# Fitting a nanobody to a charged helix and its neighbouring strand

This site posed a mixed chemical problem: a helix crowded with acidic and basic side chains lay beside a short strand, an N-terminal tail and a few hydrophobic residues. A binder had to cover the greasy parts without burying unpaired charges. The target was a ribosomal subunit interface protein from Verrucomicrobiota, possibly a single domain of it, and the binder was a 122-residue nanobody. All structures and binding outcomes here were computed, and none was measured.

Target sequence: MKNNLILSGLHFDLKDGHKTLISEKMEKIFKHEEKIIRARIELEHDSKSSSHKNEYVAKGHLELKGTTITISTASDNINKSIDDLVDKLDRGLRRRSRLRRVKRKQGSLNELPQAA

Starting nanobody: DVQLVESGGGSVQAGGSLRLSCAASGRTSSISSVAWFRQAPGKEREFVVAIRVLINSPSYADSVKGRFTISVDNAKDTVYLQMNSLKPEDTAVYYCAAKPFLRRSSGGYDYWGLGTQVTVSS

A model of the two together, with the target as the first chain:
């Protein structure tokens, strides 16, 4: 069974409701055929932001065989940042799967980009 | 398909301890949550504890908080229920149940074991 999802908060109080919701949203990430060795999701409240647009940060690290996908999202609402993060992680895994299929046909491929 | 097999049931004196095991086989990598339920004769089946496997997050019924502990051994695809300070009211058949990823949280459990008897004498 898979128990390789780590949740943490930096200046953000992770309550049980948040943990449950994030775990549910991440289930589609763990359903990909790509083997995920470990996933880390960190939520941050950046109170020093001069703009409310980037106050809530969600960071994700997917440790895969041979690479790591790293994505950071920010918005004025933590739930928006989490949703955007999960969507980008999902898209990153789909792109990696597509590029690996193309590499088998062409003999060379670019690796998936790391998110900044 | 997932199969669940419970073991570790038996008879014990009040105040004693038992450890139940739930061995999962088949498509175990698709399991999102494992739960224990129990049913005493003539009563409805009641929730005991569940664990969300991805984050190792348990939720206990109030009647067992502080006495029961759930844990997961992912290498063996096995879930354990450590039952301490047992009371006669804990006497029941204990069932292991599992639900797969992306099943609604309020939905029922899809996979069930056949149960294991626990008897606590006063």
């Amino acid at each position: 069974m898979k128990n390789n999802l780590i949740l943490s908060g930096l200046h953000f109080d992770l309550k049980d409701g948040h943990k449950t919701l994030i775990s549910e949203k991440m289930e589609k990430i763990f359903k990909h055929e790509e083997k995920i060795i470990r996933a880390r999701i960190e939520l941050e409240h950046d109170s020093k932001s001069s703009s409310h647009k980037n106050e809530y940060v969600a960071k994700g690290h997917l440790e895969l065989k041979g690479t790591t996908i790293t994505i950071s999202t920010a918005s004025d609402n933590i739930n928006k940042s989490i949703d955007d993060l999960v969507d980008k992680l999902d898209r990153g895994l789909r792109r990696r799967s597509r590029l690996r299929r193309v590499k088998r046909k062409q003999g060379s491929l670019n690796e998936l980009p790391q998110a900044a | 398909d997932v199969q669940l097999v419970e073991s570790g049931g038996g008879s014990v004196q009040a105040g004693g301890s038992l450890r139940l095991s739930c061995a999962a086989s088949g498509r175990t990598s698709s399991i999102s949550s494992v739960a224990w339920f129990r049913q005493a004769p003539g009563k409805e089946r009641e929730f005991v504890v569940a664990i969300r496997v991805l984050i190792n997050s348990p939720s206990y019924a109030d009647s067992v908080k502080g006495r029961f502990t759930i844990s997961v051994d992912n290498a063996k695809d096995t879930v354990y229920l450590q039952m301490n300070s047992l009371k006669p009211e804990d006497t029941a058949v204990y069932y292991c149940a599992a639900k797969p990823f992306l099943r609604r949280s309020s939905g029922g459990y899809d996979y069930w074991g056949l149960g294991t008897q626990v008897t606590v004498s006063s």

Numbering runs sequentially along each chain and follows no antibody scheme. Each candidate was built from, and compared with, the working design, meaning the best one up to that point. Edited residues always belong to the nanobody.

## CDR1 and CDR2 at the tail and helix

The first candidate changed serine 32 to glycine in CDR1 and was predicted to bind far worse. Ser32 had hydrogen-bonded to the target's Glu27, which glycine has no hydroxyl to do. Losing that bond may have mattered in this setting, but no reliable binding pose emerged to check.

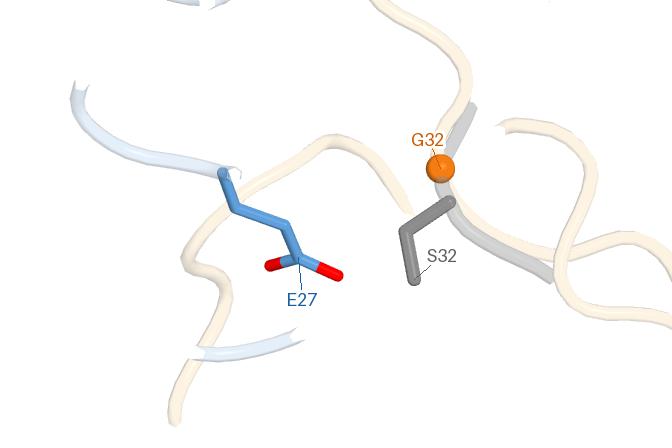
Serine 32 to glycine beside Glu27, with the old side chain in gray, the new one in orange and target residues in blue. Dashes in these pictures mark polar contacts in a single prediction; the description keeps to bonds found in a majority of the models.

Changing valine 53 to phenylalanine in CDR2 gave a much poorer predicted binder. Val53 had rested against the target's Met1. The variant could not be placed with confidence, and the aromatic ring may have been too bulky for that spot.

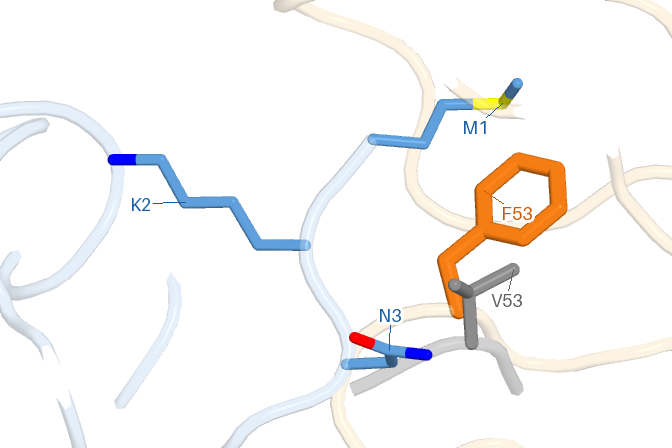
Valine 53 to phenylalanine near the target's Met1, Lys2 and Asn3.

Three CDR2 edits came together, arginine 52 to lysine, leucine 54 to isoleucine and isoleucine 55 to serine, and predicted affinity fell sharply. Arg52 had formed salt bridges with the target's Glu24 and Glu27 and a hydrogen bond with Ser23. Leu54 had paired its backbone with the target's Lys2 and Leu5, while Ile55 covered Leu5, Leu7, Lys19 and Ser23. Serine would give up much of that cover, but no pose was convincing and no edit could be singled out.

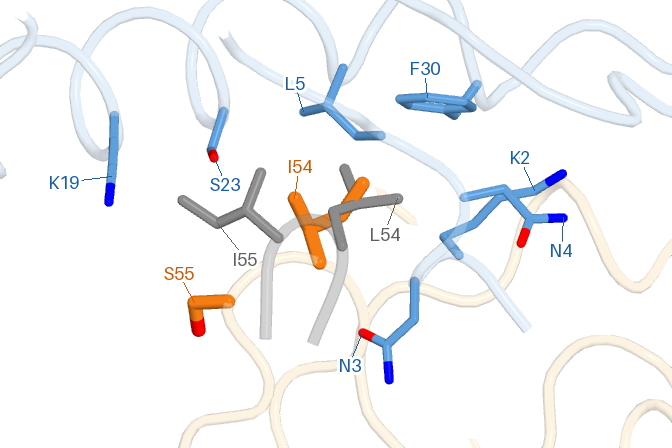
Leucine 54 to isoleucine and isoleucine 55 to serine near the target's Leu5, Lys19, Ser23 and Phe30.

## The helix face and the surrounding loops

In CDR3, leucine 102 to arginine was expected to hurt badly. Leu102 had lain against the target's Glu27, Lys28 and Lys31, with a backbone hydrogen bond to Glu27. A positive charge beside two lysines was a plausible problem, although the complex was too uncertain to confirm it.

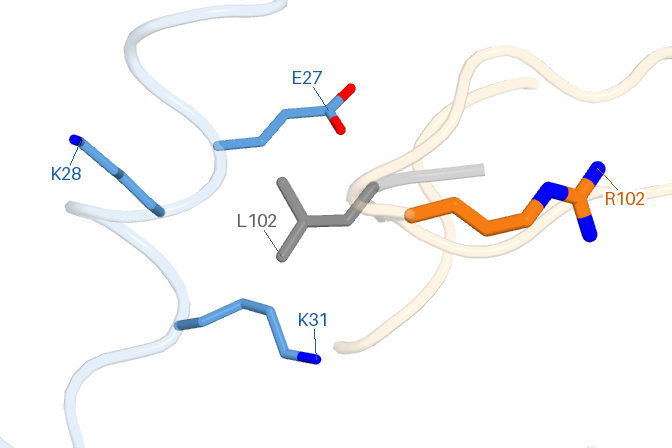
Leucine 102 to arginine, laid onto the earlier pose beside the target's Glu27, Lys28 and Lys31.

The candidate with valine 34 to alanine in CDR1 underperformed in silico by a wide margin and had no dependable pose. Val34 had only grazed the target's Met1, so its contacts did not explain the result. It may have supported the nanobody's own structure.

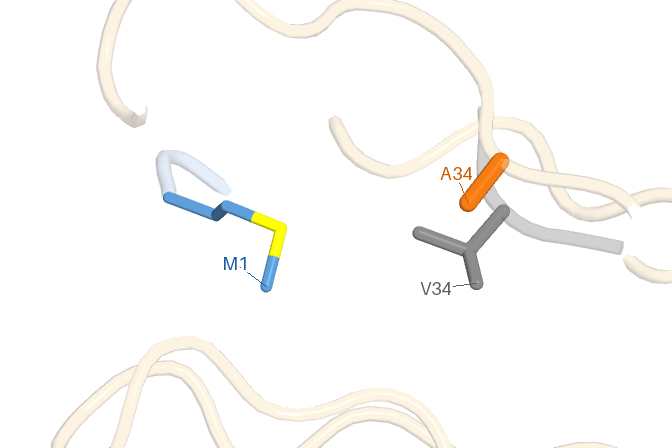
Valine 34 to alanine near the target's Met1.

With leucine 54 to arginine, the nanobody was predicted to bind worse. The leucine side chain had sat against the target's Lys2, Leu5 and Phe30. No trustworthy arrangement was found for arginine, whose charge probably suited this largely hydrophobic patch poorly.

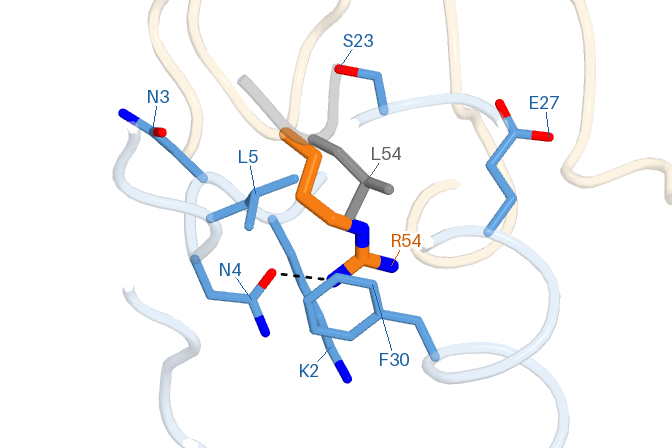
Leucine 54 to arginine near the target's Lys2, Leu5 and Phe30.

Combining isoleucine 31 to histidine, leucine 102 to threonine and serine 105 to glycine made predicted affinity far lower. The edits disturbed Ile31's contact with the target's Met1, Leu102's place on the helix and Ser105's hydrogen bond to Glu24. The binding mode became uncertain, and any of the three could have contributed.

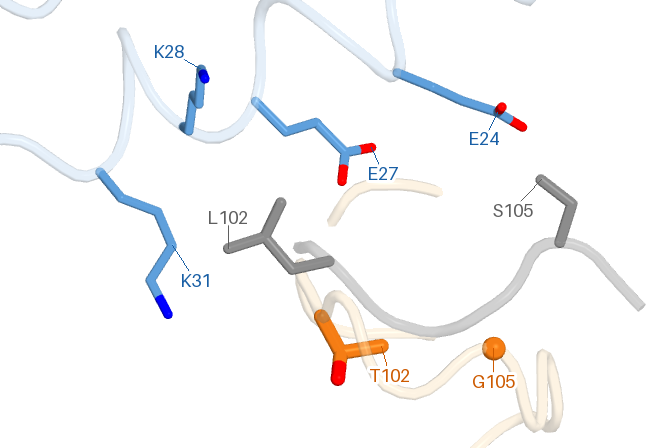
Leucine 102 to threonine and serine 105 to glycine, laid onto the earlier pose near the target's Glu24, Glu27, Lys28 and Lys31.

The candidate pairing phenylalanine 101 to leucine with leucine 102 to glycine was a better predicted binder and became the working design. Leu101 retained the ring's contacts with the target's Glu27, Phe30 and Lys31, but not Lys2. Gly102 gave up side-chain packing yet kept the backbone bond to Glu27. Elsewhere, Leu54 lost its backbone bond to the target's Lys2, and the framework's Asn74 let go of Asn3. These losses did not account for the gain; perhaps the slimmer loop settled more easily against the helix.

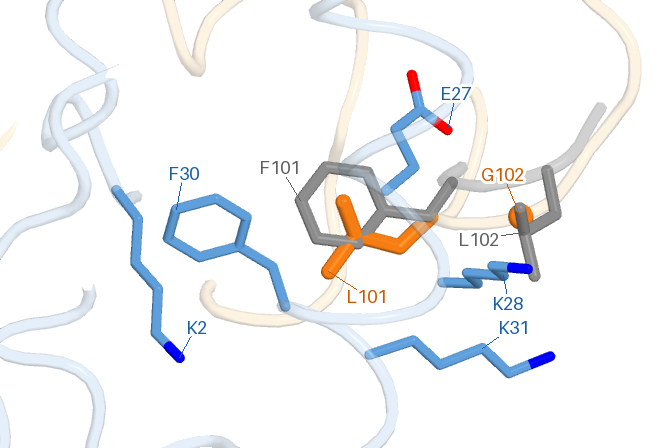
Phenylalanine 101 to leucine and leucine 102 to glycine beside the target's Glu27, Phe30 and Lys31.

Next came serine 29 to aspartate, serine 32 to glycine and lysine 99 to arginine, which together outperformed the working design in silico and were carried forward. None gained a favorable contact directly: Asp29 sat near the target's like-charged Glu34, and Arg99 had no stable partner. Ser32 had by now been only brushing Glu27, which may explain why glycine was tolerated this time.

The benefit may have been indirect. Leu54 regained its backbone bond to the target's Lys2 and reached Met26, while Arg52 lost its salt bridge with Glu24 and gained a hydrogen bond to Thr20.

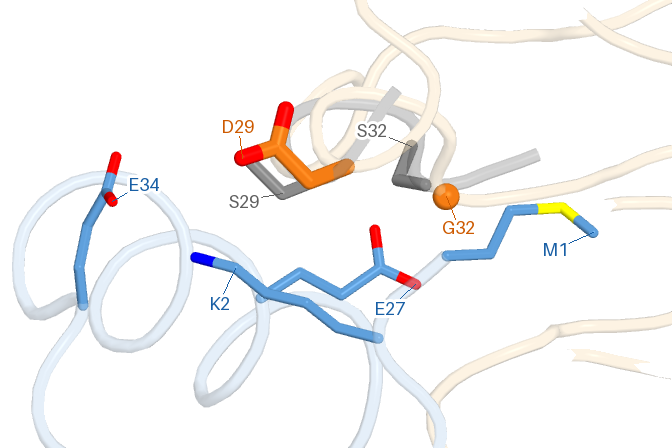
Serine 29 to aspartate and serine 32 to glycine near the target's Lys2, Glu27 and Glu34.

## Around the target's Met1, Leu5 and Phe30

A candidate carrying leucine 54 to methionine, leucine 101 to threonine and arginine 104 to leucine was predicted to bind much worse. Met54 lost contact with the target's Lys2 and Met26, its backbone pairing with Asn4 and Leu5 instead, and Asn74 released Met1 and Asn3. Thr101 kept only Glu27, leaving Phe30 and Lys31, while position 104 remained peripheral. Lost hydrophobic cover at 101 was a reasonable suspect, though that edit was never tested alone.

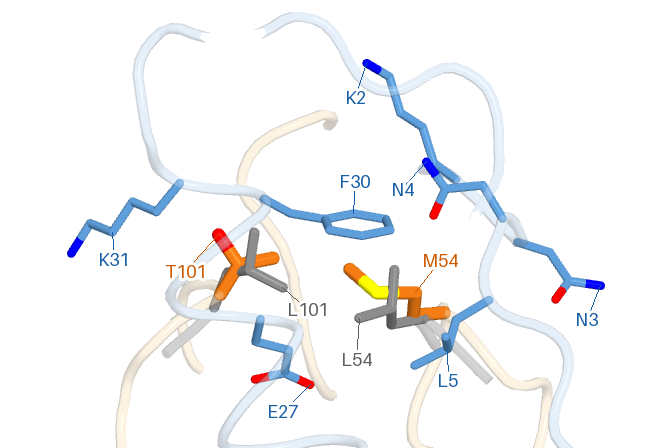
Leucine 54 to methionine and leucine 101 to threonine near the target's Leu5, Glu27, Phe30 and Lys31.

Predicted affinity was lower with threonine 28 to asparagine, valine 53 to leucine and serine 59 to threonine. Positions 28 and 59 lost only faint contacts, with the target's Met1 and Asp16 respectively. Leu53 still touched Met1, but the nanobody's Ile31 lost that contact as Val79 gained it. Leu54 also came off the target's Lys2, and Arg52 traded Thr20 for Glu24. The larger residue at 53 may have nudged the tail aside.

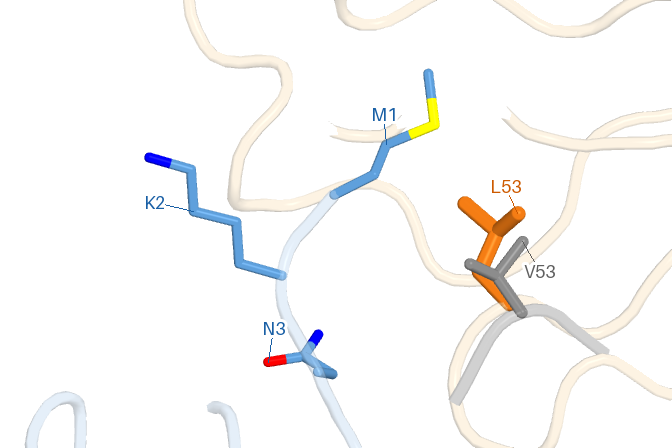
Valine 53 to leucine beside the target's Met1, Lys2 and Asn3.

Valine 53 to glutamate with serine 59 to phenylalanine was expected to hurt greatly. Glutamate put a charge where valine had met the target's hydrophobic Met1, and phenylalanine added bulk where serine had skimmed Asp16. With no credible pose, their effects could not be separated.

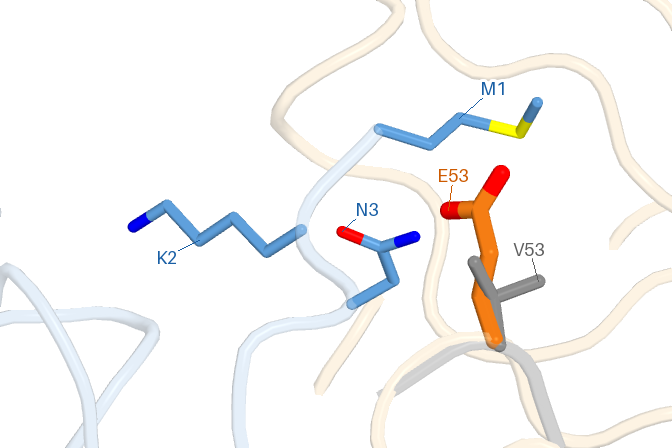
Valine 53 to glutamate, laid onto the earlier pose near the target's Met1, Lys2 and Asn3.

On its own, leucine 54 to valine left predicted affinity about the same, so the working design kept leucine. Valine held onto the target's Leu5, Glu27 and Phe30 and paired its backbone with Asn4 and Leu5. It lost Lys2 and Met26, and Asn74 again released the tail. Much the same had happened with methionine, so those losses alone probably did not explain that candidate's result.

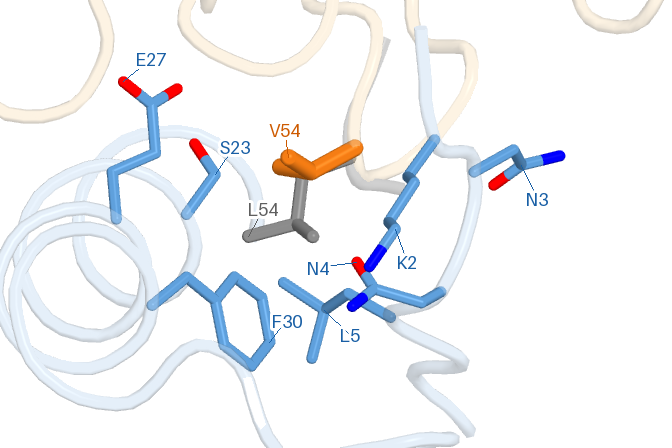
Leucine 54 to valine near the target's Asn4, Leu5, Glu27 and Phe30.

## CDR2 between helix and strand

The single edit arginine 52 to leucine produced a better predicted binder, which became the working design. Arg52 had most recently formed a salt bridge with the target's Asp16 and a hydrogen bond with Thr20, whereas leucine only lightly touched Lys19, Thr20 and Ser23. Meanwhile, the nanobody's Arg99 gained a salt bridge with Glu27. Arg52 had switched partners between designs, suggesting that its bonds did not repay the cost of ordering and partly desolvating a long, charged side chain.

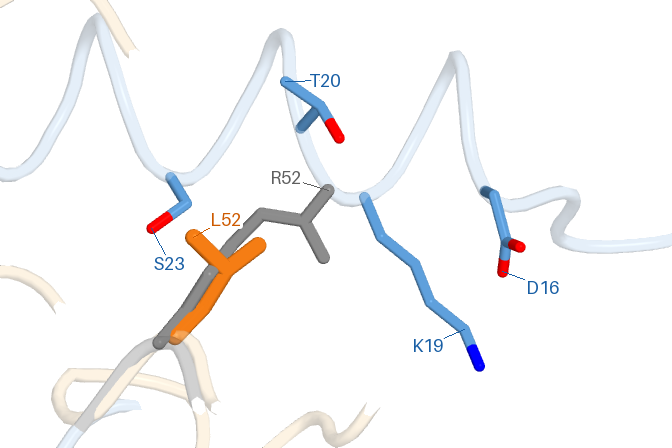
Arginine 52 to leucine near the target's Asp16, Lys19, Thr20 and Ser23.

Leucine 54 to phenylalanine together with serine 105 to glycine underperformed heavily in silico. Leu54 had been anchoring the strand, and Ser105 had bonded to the target's Glu24 through both backbone and side chain. The variant had no reliable pose to show which change mattered.

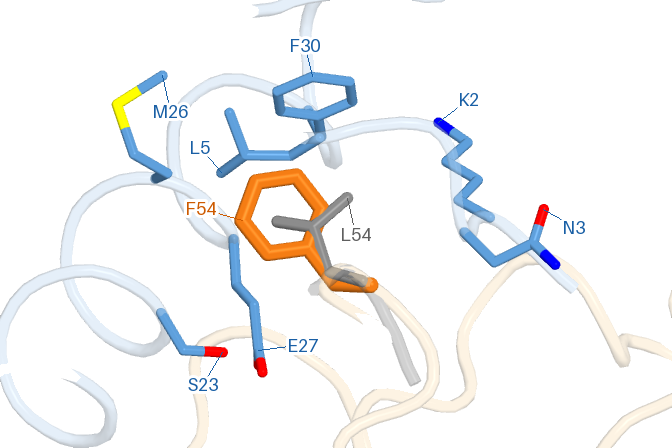
Leucine 54 to phenylalanine, laid onto the earlier pose near the target's Leu5, Met26 and Phe30.

Leucine 54 to phenylalanine alone was also predicted to bind far worse. The ring still contacted the target's Leu5, Met26, Glu27 and Phe30, but the backbone bonds to Lys2, Asn4 and Leu5 all disappeared. Asn74 lost its hydrogen bonds to the tail, although the nanobody's Val72 now touched Met1. The ring probably held CDR2 too far from the strand for backbone pairing, which valine had preserved.

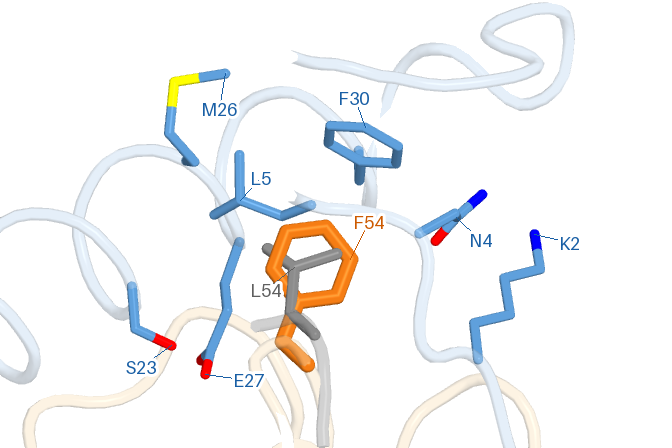
Leucine 54 to phenylalanine beside the target's Lys2, Asn4, Leu5, Met26 and Phe30.

## What this target wants from a binder

The best design overall carried Asp29, Gly32, Leu52, Arg99, Leu101 and Gly102. It was a far better predicted binder than the start, with a confidently modelled interface.

Final nanobody: DVQLVESGGGSVQAGGSLRLSCAASGRTDSIGSVAWFRQAPGKEREFVVAILVLINSPSYADSVKGRFTISVDNAKDTVYLQMNSLKPEDTAVYYCAARPLGRRSSGGYDYWGLGTQVTVSS

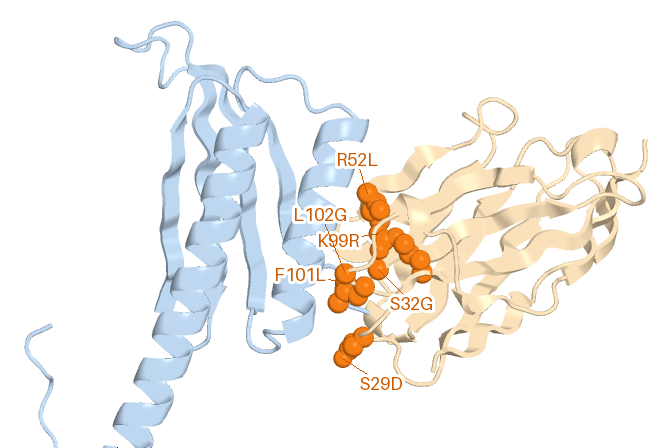
The whole final complex, with the target in pale blue, the nanobody in pale orange and side chains that differ from the start as orange spheres.

The predictions favored a modest aliphatic residue at nanobody position 54, leucine or valine, covering the target's Leu5 and Phe30 while its backbone paired with the strand. Ile55 extended that cover. Ile31 and the compact Val53 cradled the target's Met1, with Asn74 and Asp77 bonding to its backbone.

Along the helix, the predictions favored leucine over arginine at 52, and Leu101 paired with Gly102. The target's Glu27 was met by Arg99 and the Gly102 backbone, and Glu24 by Ser105, although those bonds were not tested in isolation.

The edits to avoid, on these predictions, were aromatic rings at 53 or 54, arginine at 54 or 102, and alanine at 34. Glycine at 32 depended on context, appearing acceptable only in a design where the serine's bond to the target's Glu27 had already faded.